Editing a minibinder against a Dehalogenimonas protein-tyrosine-phosphatase

The target was a protein-tyrosine-phosphatase from Dehalogenimonas, or possibly one domain of it.

Target sequence: MNKILFVCYANMCRSPMAEVLYKANMGRRQDEVQSCGTGAEDGCPASPGSVKAIARYQDNSGRPLSLRNHKSQALNHPLLKWADLVLTTDIGRSHSVRRFAPEEAYKVFTIGEFVGSGDQVPDPVGGTDADYQRCAKQLDDMTKLVASRLNDIENGRFTTEVASV

Starting binder sequence: QDFDSKDDEIANQLKFILHMRLKARLRKEGVKIKDEDDFDSEINEAADKLLKLVKEGKSKEEVEAEMEKELDRIVEILKARQ

Computed backbone of the complex, before any changes:
Amino acid sequence: MNKILFVCYANMCRSPMAEVLYKANMGRRQDEVQSCGTGAEDGCPASPGSVKAIARYQDNSGRPLSLRNHKSQALNHPLLKWADLVLTTDIGRSHSVRRFAPEEAYKVFTIGEFVGSGDQVPDPVGGTDADYQRCAKQLDDMTKLVASRLNDIENGRFTTEVASV
Amino acid sequence: QDFDSKDDEIANQLKFILHMRLKARLRKEGVKIKDEDDFDSEINEAADKLLKLVKEGKSKEEVEAEMEKELDRIVEILKARQ
């Protein structure tokens, strides 16, 4: 069981969607998951576009995923200390987290870096329902790869480029 | 001792992998660790040894084998603290 923190800017769109999608996609893993934002205010609901987009996906019992009870939270030192792995939507968020807590930098990756794709997750804010749906689909695919990569790392398979330097 | 930014990246990756694999091994072996327990020094020591092998141009297989030895050593230290 690992403690995973997803990070975006406002914690109203991308990181809340990643949080609930990861919980749906982690299979037999018993990970704890939270999300936060580098520029978030505490207590804000998830954006309506995110609530709508995420409802197209289901949990392990077949029930639609929901962000209706989501409350945003700002990045803070307790959350970073709690986390075993910090996954950001883009390189700018990774830089912000590393500056905020340099001692935690070793566990900070973009989701794309972590899964080996290099993709970043664009902010859907101000977009159409299709933009939010595209964002949710991207995060659905990426969170499946996160769970798979954690299994690989824990099983002793060397899946990083560490020795190639 | 001074490292460039690339060495810091490699060291962070090694530290992360060591952390994840150690926690997985402890779960499998039923070894409980308290939240207050500090094994950062053991992880940092192992990461430094592995970084040295990487800088010496050792193969991925050699680095992996040494990582597994370091994990075995740390697990035994933590078991002895039970």
């Amino acid at each position: 069981m690992n403690k995973i923190l997803f990070v975006c800017y406002a914690n109203m769109c991308r990181s809340p969607m990643a949080e609930v999608l990861y919980k749906a996609n982690m299979g037999r893993r018993q990970d704890e998951v939270q999300s936060c934002g580098t520029g978030a205010e505490d207590g804000c609901p998830a954006s309506p576009g995110s609530v709508k987009a995420i409802a197209r996906y289901q949990d392990n019992s077949g029930r639609p995923l929901s962000l209706r009870n989501h409350k945003s939270q700002a990045l803070n030192h307790p959350l970073l200390k709690w986390a075993d792995l910090v996954l950001t939507t883009d390189i700018g968020r990774s830089h912000s987290v590393r500056r905020f807590a340099p001692e935690e930098a070793y566990k900070v990756f973009t989701i794309g870096e972590f899964v080996g794709s290099g993709d970043q997750v664009p902010d859907p804010v101000g977009g159409t329902d299709a933009d939010y749906q595209r964002c949710a689909k991207q995060l659905d695919d990426m969170t499946k790869l996160v769970a798979s990569r954690l299994n690989d790392i824990e099983n002793g398979r060397f899946t990083t480029e560490v020795a190639s330097v | 001792q001074d490292f460039d930014s690339k060495d810091d990246e490699i060291a962070n990756q090694l530290k992360f992998i060591l952390h994840m694999r150690l926690k997985a091994r402890l779960r499998k072996e039923g070894v409980k660790i308290k939240d207050e327990d500090d094994f950062d020094s053991e992880i940092n020591e192992a990461a430094d040894k592995l970084l040295k092998l990487v800088k010496e141009g050792k193969s991925k297989e050699e680095v992996e084998a040494e990582m597994e030895k370091e994990l075995d050593r740390i697990v035994e230290i933590l078991k002895a603290r039970q």

All structures and outcomes here were predicted by a model, and none was checked by experiment.

Each variant was compared with the template, the best design so far. The first combined K15M and R27K in the binder's first helix. Lys15 had rested against target Tyr106, while Arg27 had hydrogen-bonded to the target's Met1 backbone and formed a salt bridge with its Glu154. Computed binding went down. Met15 kept the Tyr106 contact, but Lys27 only grazed Met1. Lysine's shorter reach may have mattered, although the edits were not separated.

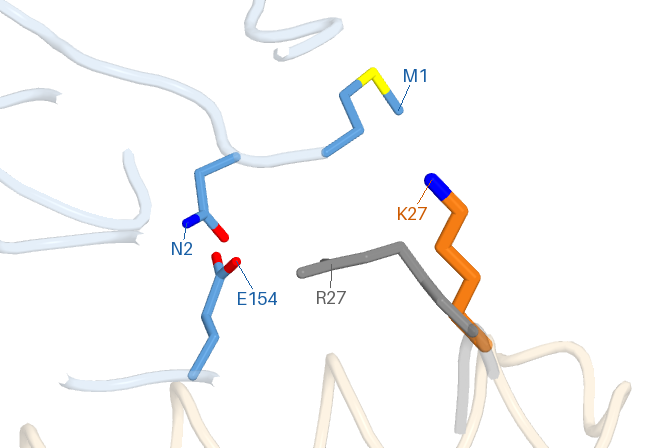
R27K beside target Met1, Asn2 and Glu154, with the old side chain gray, the new one orange and target residues blue. Dashes in these pictures mark polar contacts in a single prediction; the text counts only contacts that most of the models share.

K60D reversed a charge in the third helix, where Lys60 had touched target Ala163. Computed binding stayed about level, and the edit was not kept. Asp60 lay against target Thr159 and hydrogen-bonded to Thr160, so new hydrogen bonds alone did not ensure a gain.

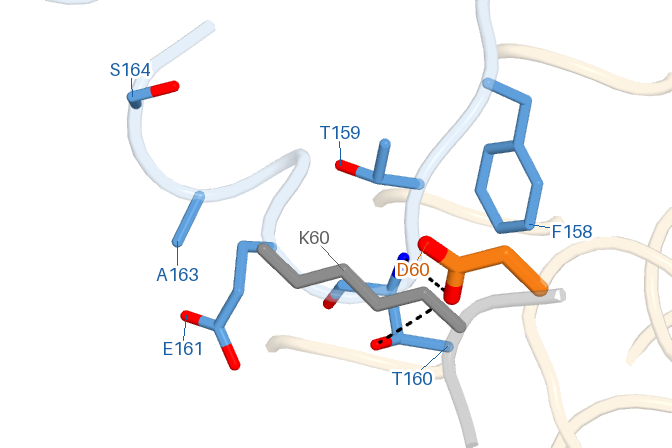
K60D with target Thr159, Thr160 and Ala163.

Next came M20Y with E64K. Met20 had contacted target Asn2 and Ile153, and Glu64 had leaned on target Phe158. By the model, this variant was less likely to bind. Tyr20 hydrogen-bonded to target Asn2 and Glu154, and Lys64 to the Gly156 backbone, but the binder shifted and its Phe16 left target Tyr106. The bulky tyrosine may have forced that movement.

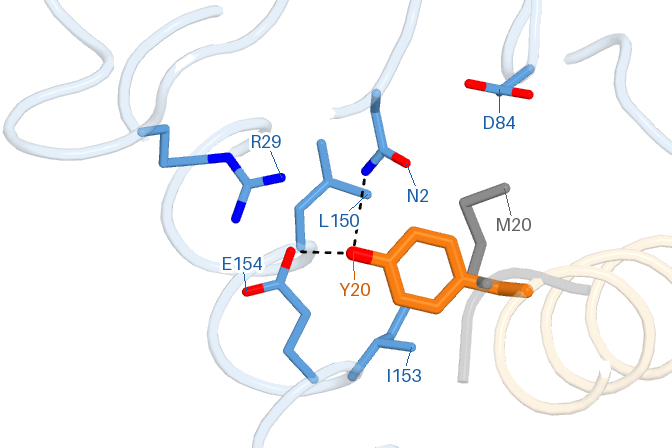
M20Y among target Asn2, Ile153 and Glu154.

I10M, I17R, M20E and R21Q all altered the first helix. On the target, Ile10 had touched Val165, Ile17 Phe158, and Met20 Asn2 and Ile153, while Arg21 had hydrogen-bonded to the backbone of Ile153 and Arg157. Computed binding fell sharply. Met10 and Gln21 made only glancing contact, Arg17 stayed on Phe158, and Glu20 sat near the target's likewise negative Glu154. Repulsion, lost hydrogen bonds and charge on a nonpolar surface could all have contributed.

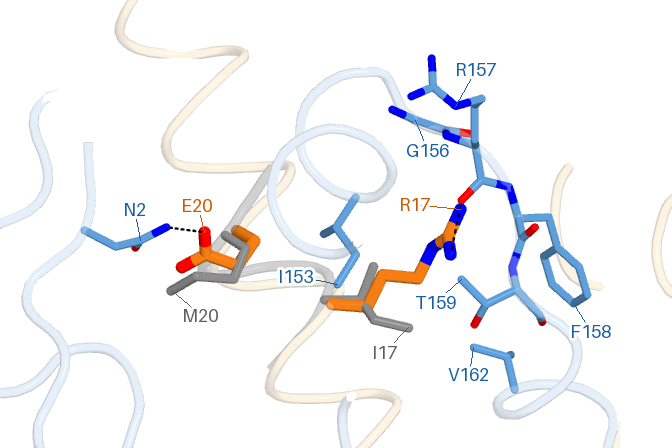
M20E and I17R near target Asn2, Ile153 and Phe158.

A24W and M67I replaced an alanine facing target Glu154 and a methionine touching target Phe158. The pair was expected to hurt. Trp24 and Ile67 kept those same partners, so the contacts did not explain the decline.

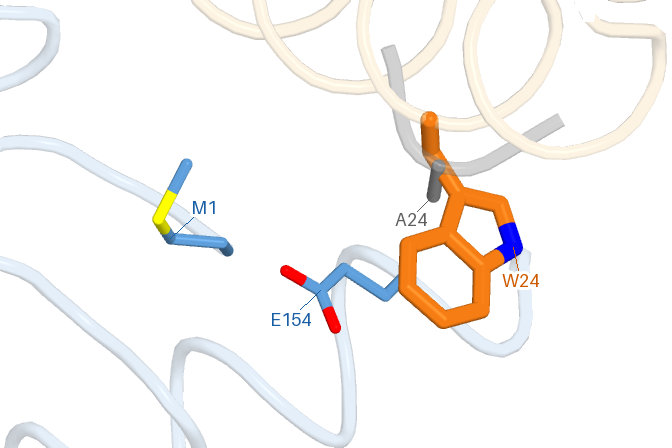
A24W beside target Met1 and Glu154.

M20I changed only the methionine lying against target Asn2 and Ile153. Computed binding went up, and this variant became the template. Ile20 settled against target Leu150, Ile153 and Glu154, and binder His19 traded its contact with target Tyr106 for a hydrogen bond to Asp84. A compact, branched hydrocarbon probably fitted this largely nonpolar patch better than flexible methionine, bulky tyrosine or charged glutamate.

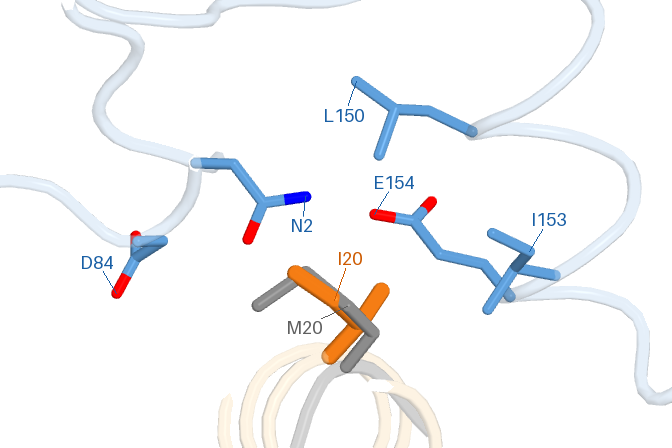
M20I with target Asn2, Leu150, Ile153 and Glu154.

R21Y, K23E, A24G and R27K were made together. Arg21 had hydrogen-bonded to the target backbone at Ile153 and Gly156, Lys23 had paired with target Asp84, and Ala24 and Arg27 had both met target Glu154. The model made this variant far less likely to bind. Tyr21 kept a bond to Ile153, but the other edited positions lost steady contact and the binder moved. Removing salt bridges while placing a helix-weakening glycine plausibly loosened this end of the interface.

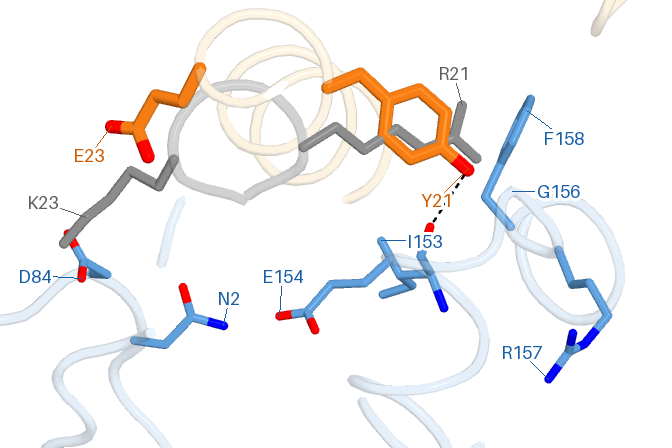
R21Y and K23E near target Asp84, Ile153 and Phe158.

L14A was paired with I17M. Leu14 had no steady target contact in this template, and Ile17 rested on target Phe158. The prediction hardly changed, and the template stayed. Ala14 also made no lasting contact, while Met17 reached both Ile153 and Phe158, suggesting that position 17 accepted different nonpolar shapes.

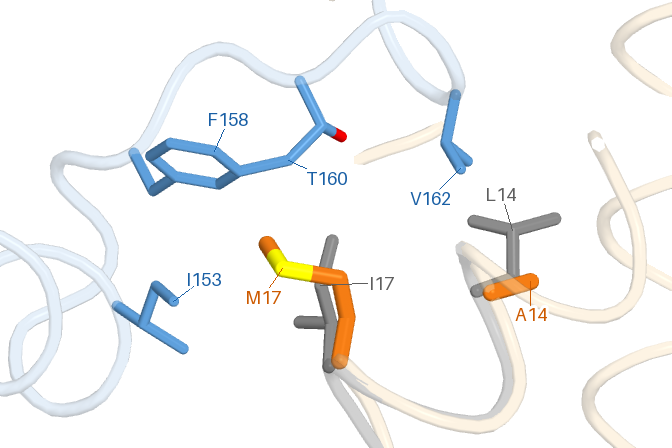
I17M and L14A with target Ile153, Phe158 and Val162.

D35E lengthened a loop residue that formed a salt bridge with target Lys3. The edit was expected neither to help nor to hurt, and was dropped. Glu35 made the same bridge, so either acid apparently served.

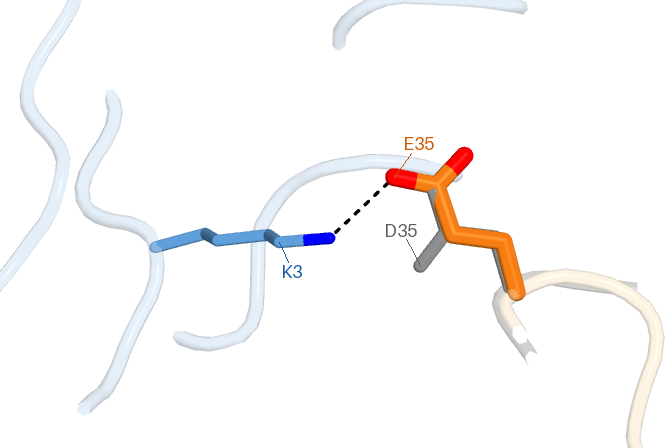
D35E opposite target Lys3.

Another variant carried K15L and F16E. Lys15 had touched target Tyr106, and Phe16 had nestled among target Leu85, Tyr106, Lys107, Phe109 and Phe114. A large drop in computed binding followed. Leu15 retained its contact, whereas Glu16 lost Tyr106 and Phe114, and binder His19 lost its bond to target Asp84. Putting a carboxylate in an aromatic pocket was the likelier cause, though it was not tested alone.

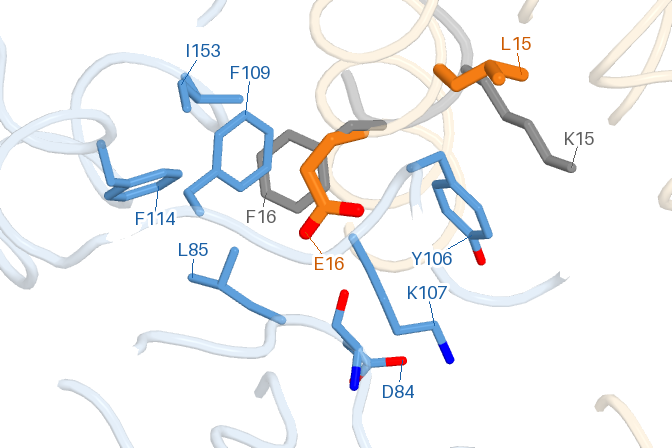
F16E and K15L with target Leu85, Tyr106, Phe109 and Phe114.

K23M removed the charge from the lysine paired with target Asp84. By the model, binding was about as likely as before, and the template stood. Met23 merely brushed target Asn2 and Asp84, while binder His19 gained a hydrogen bond to target Tyr106. The salt bridge seemed dispensable here, perhaps because that new bond compensated.

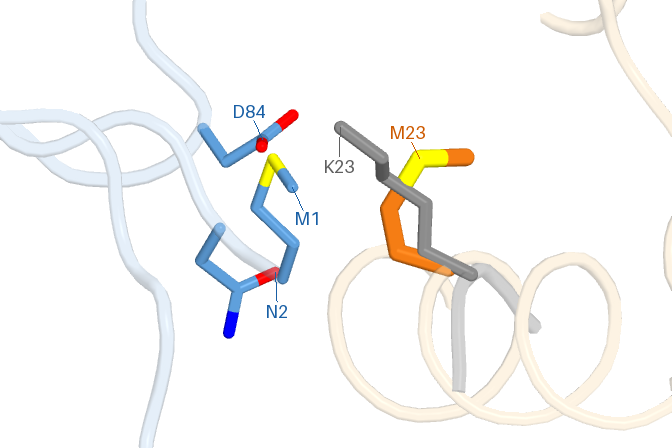
K23M near target Met1, Asn2 and Asp84.

Q13F replaced a glutamine that touched target Val162 and hydrogen-bonded to its backbone. Computed binding was essentially unchanged, so the edit was left out. Phe13 lay against target Phe109 and Val162, and the added packing may simply have offset the lost bond.

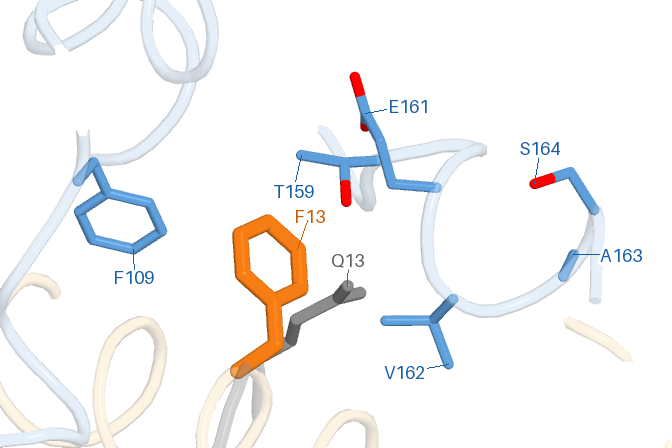
Q13F with target Phe109 and Val162.

K60D and E64K were then combined. Lys60 had only skimmed target Thr160, and Glu64 had rested on target Phe158. Together they were expected to help, and both entered the template. Asp60 remained marginal, but Lys64 hydrogen-bonded to the Phe158 backbone, and binder Arg21 gained a bond to the backbone of target Glu154. Lysine can donate to a backbone carbonyl, which glutamate cannot. Since K60D alone had been neutral on the earlier template, E64K was the likelier contributor, although it was never isolated and had not rescued the M20Y variant.

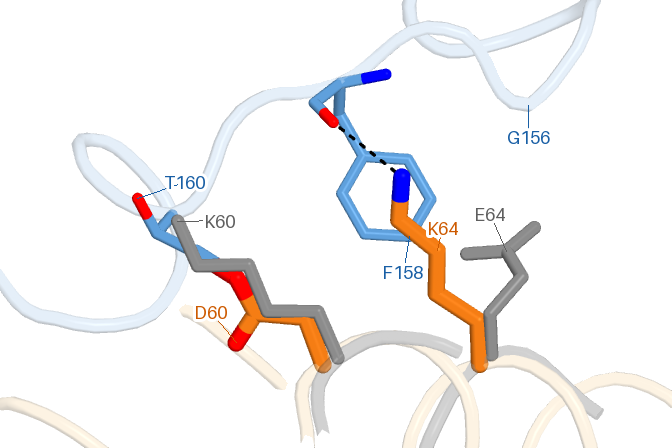
E64K and K60D with target Gly156, Phe158 and Thr160.

D8E, Q13R, I17L and D60P came as a group. Asp8 had no steady partner on the target, Gln13 touched Val162, Ile17 touched Phe158 and Val162, and Asp60 grazed Thr160. Computed binding rose, and all were carried forward. Glu8 still made no lasting contact. Arg13 lay on target Phe109 and Val162 and formed a salt bridge with Glu113, despite the target's positive Arg98 nearby. Leu17 met target Ile153 and Phe158, while Pro60 touched Glu161 and made a backbone hydrogen bond to Thr160. Arginine's combination of packing and charge pairing may have helped, but the credit could not be divided.

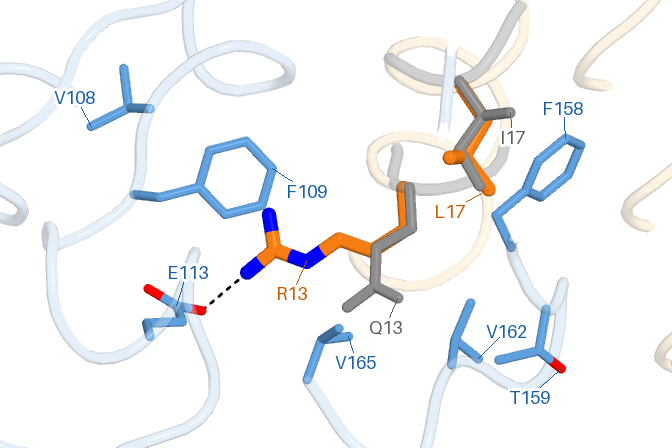
Q13R and I17L with target Phe109, Glu113, Phe158 and Val162.

K23Y replaced a lysine that now hydrogen-bonded to the target's Met1 backbone as well as pairing with Asp84. The edit was expected to hurt badly. Tyr23 scarcely reached target Asn2 and Asp84, and binder His19 lost its hold on Asp84. Because methionine had been tolerated, lost charge alone was an unconvincing explanation. The rigid ring may have disturbed His19, or this template may have relied more on the lysine.

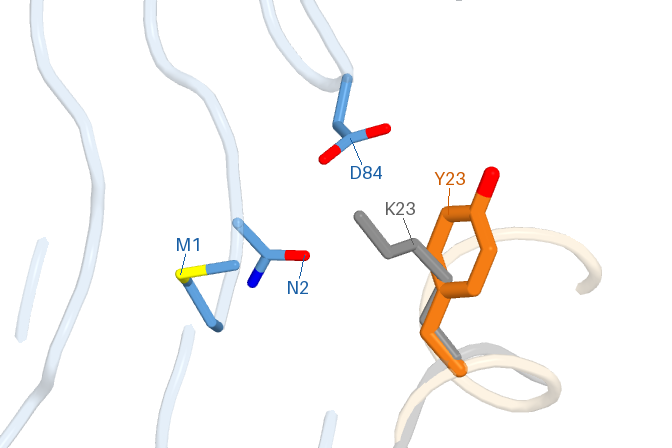
K23Y beside target Met1, Asn2 and Asp84.

F16N, R27A, E36N and D37I spanned the first two helices. Phe16 had filled the target's aromatic pocket and Arg27 had held its Met1 and Glu154, while Glu36 and Asp37 had no steady target contacts. This variant was less likely to bind, by the model. Asn16 kept only target Phe109, the other new residues made no lasting contact, and binder His19 again left target Asp84. The losses at positions 16 and 27 were the probable causes.

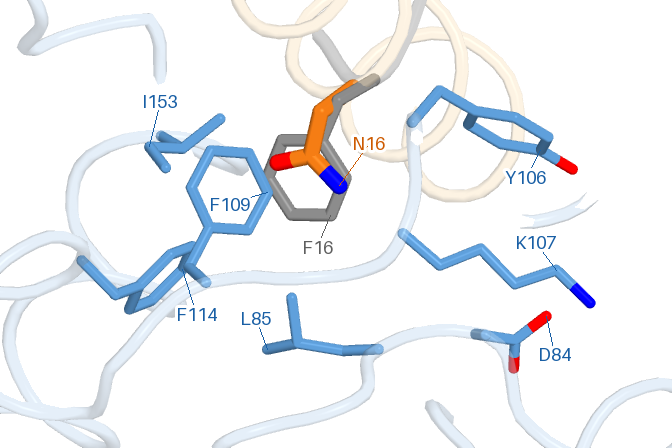
F16N among target Leu85, Tyr106, Phe109 and Phe114.

N12F and D72A changed an asparagine touching target Tyr106 and a third-helix aspartate with no steady target contact. Computed binding held roughly steady, and neither edit was kept. Phe12 reached target Ala105 as well as Tyr106, and Ala72 made no lasting contact. Extra nonpolar surface at the pocket's edge apparently added little.

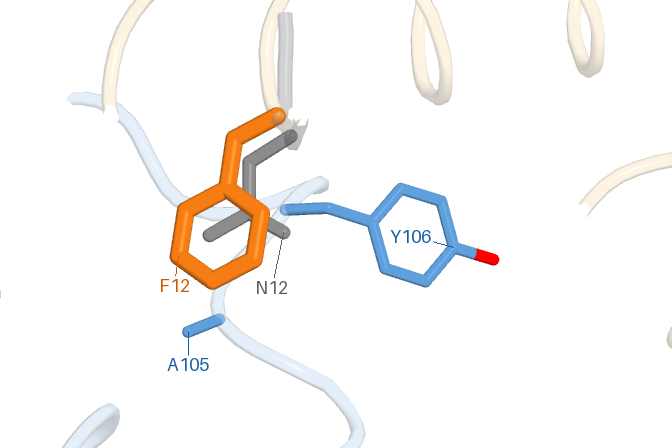
N12F with target Ala105 and Tyr106.

The best design overall differed from the start by D8E, Q13R, I17L, M20I, K60P and E64K. The model made it far more likely to bind than the starting design and was confident in its interface.

Final binder sequence: QDFDSKDEEIANRLKFLLHIRLKARLRKEGVKIKDEDDFDSEINEAADKLLKLVKEGKSPEEVKAEMEKELDRIVEILKARQ

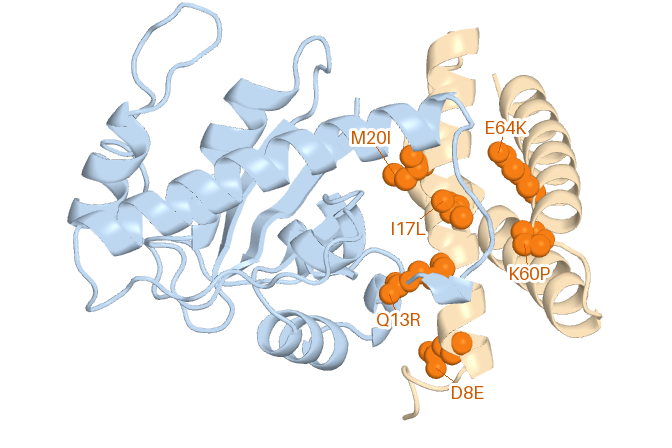
The final complex, with the target pale blue, the binder pale orange and side chains that differ from the start as orange spheres.

The predictions favored a first helix with a nonpolar center: binder Phe16 in the pocket of target Leu85, Tyr106, Phe109 and Phe114, a residue such as Leu17 against target Ile153 and Phe158, and compact Ile20 on Ile153. Only M20I was shown to improve computed binding by itself.

Around that center, they favored long, positive binder side chains facing the target's acids and backbone carbonyls: Arg13 toward Glu113, Arg21 and Arg27 toward Glu154, Lys23 toward Asp84, and Lys64 from the third helix toward the loop around Phe158. Binder His19 also bonded to target Asp84, a link missing from several poorer variants. Binder positions 12, 14, 35 and 60 appeared more forgiving.

The predictions argued against tyrosine at binder position 23 and, from combined edits only, against polar residues at 16, a bulky or acidic residue at 20, and replacing the arginines at 21 and 27.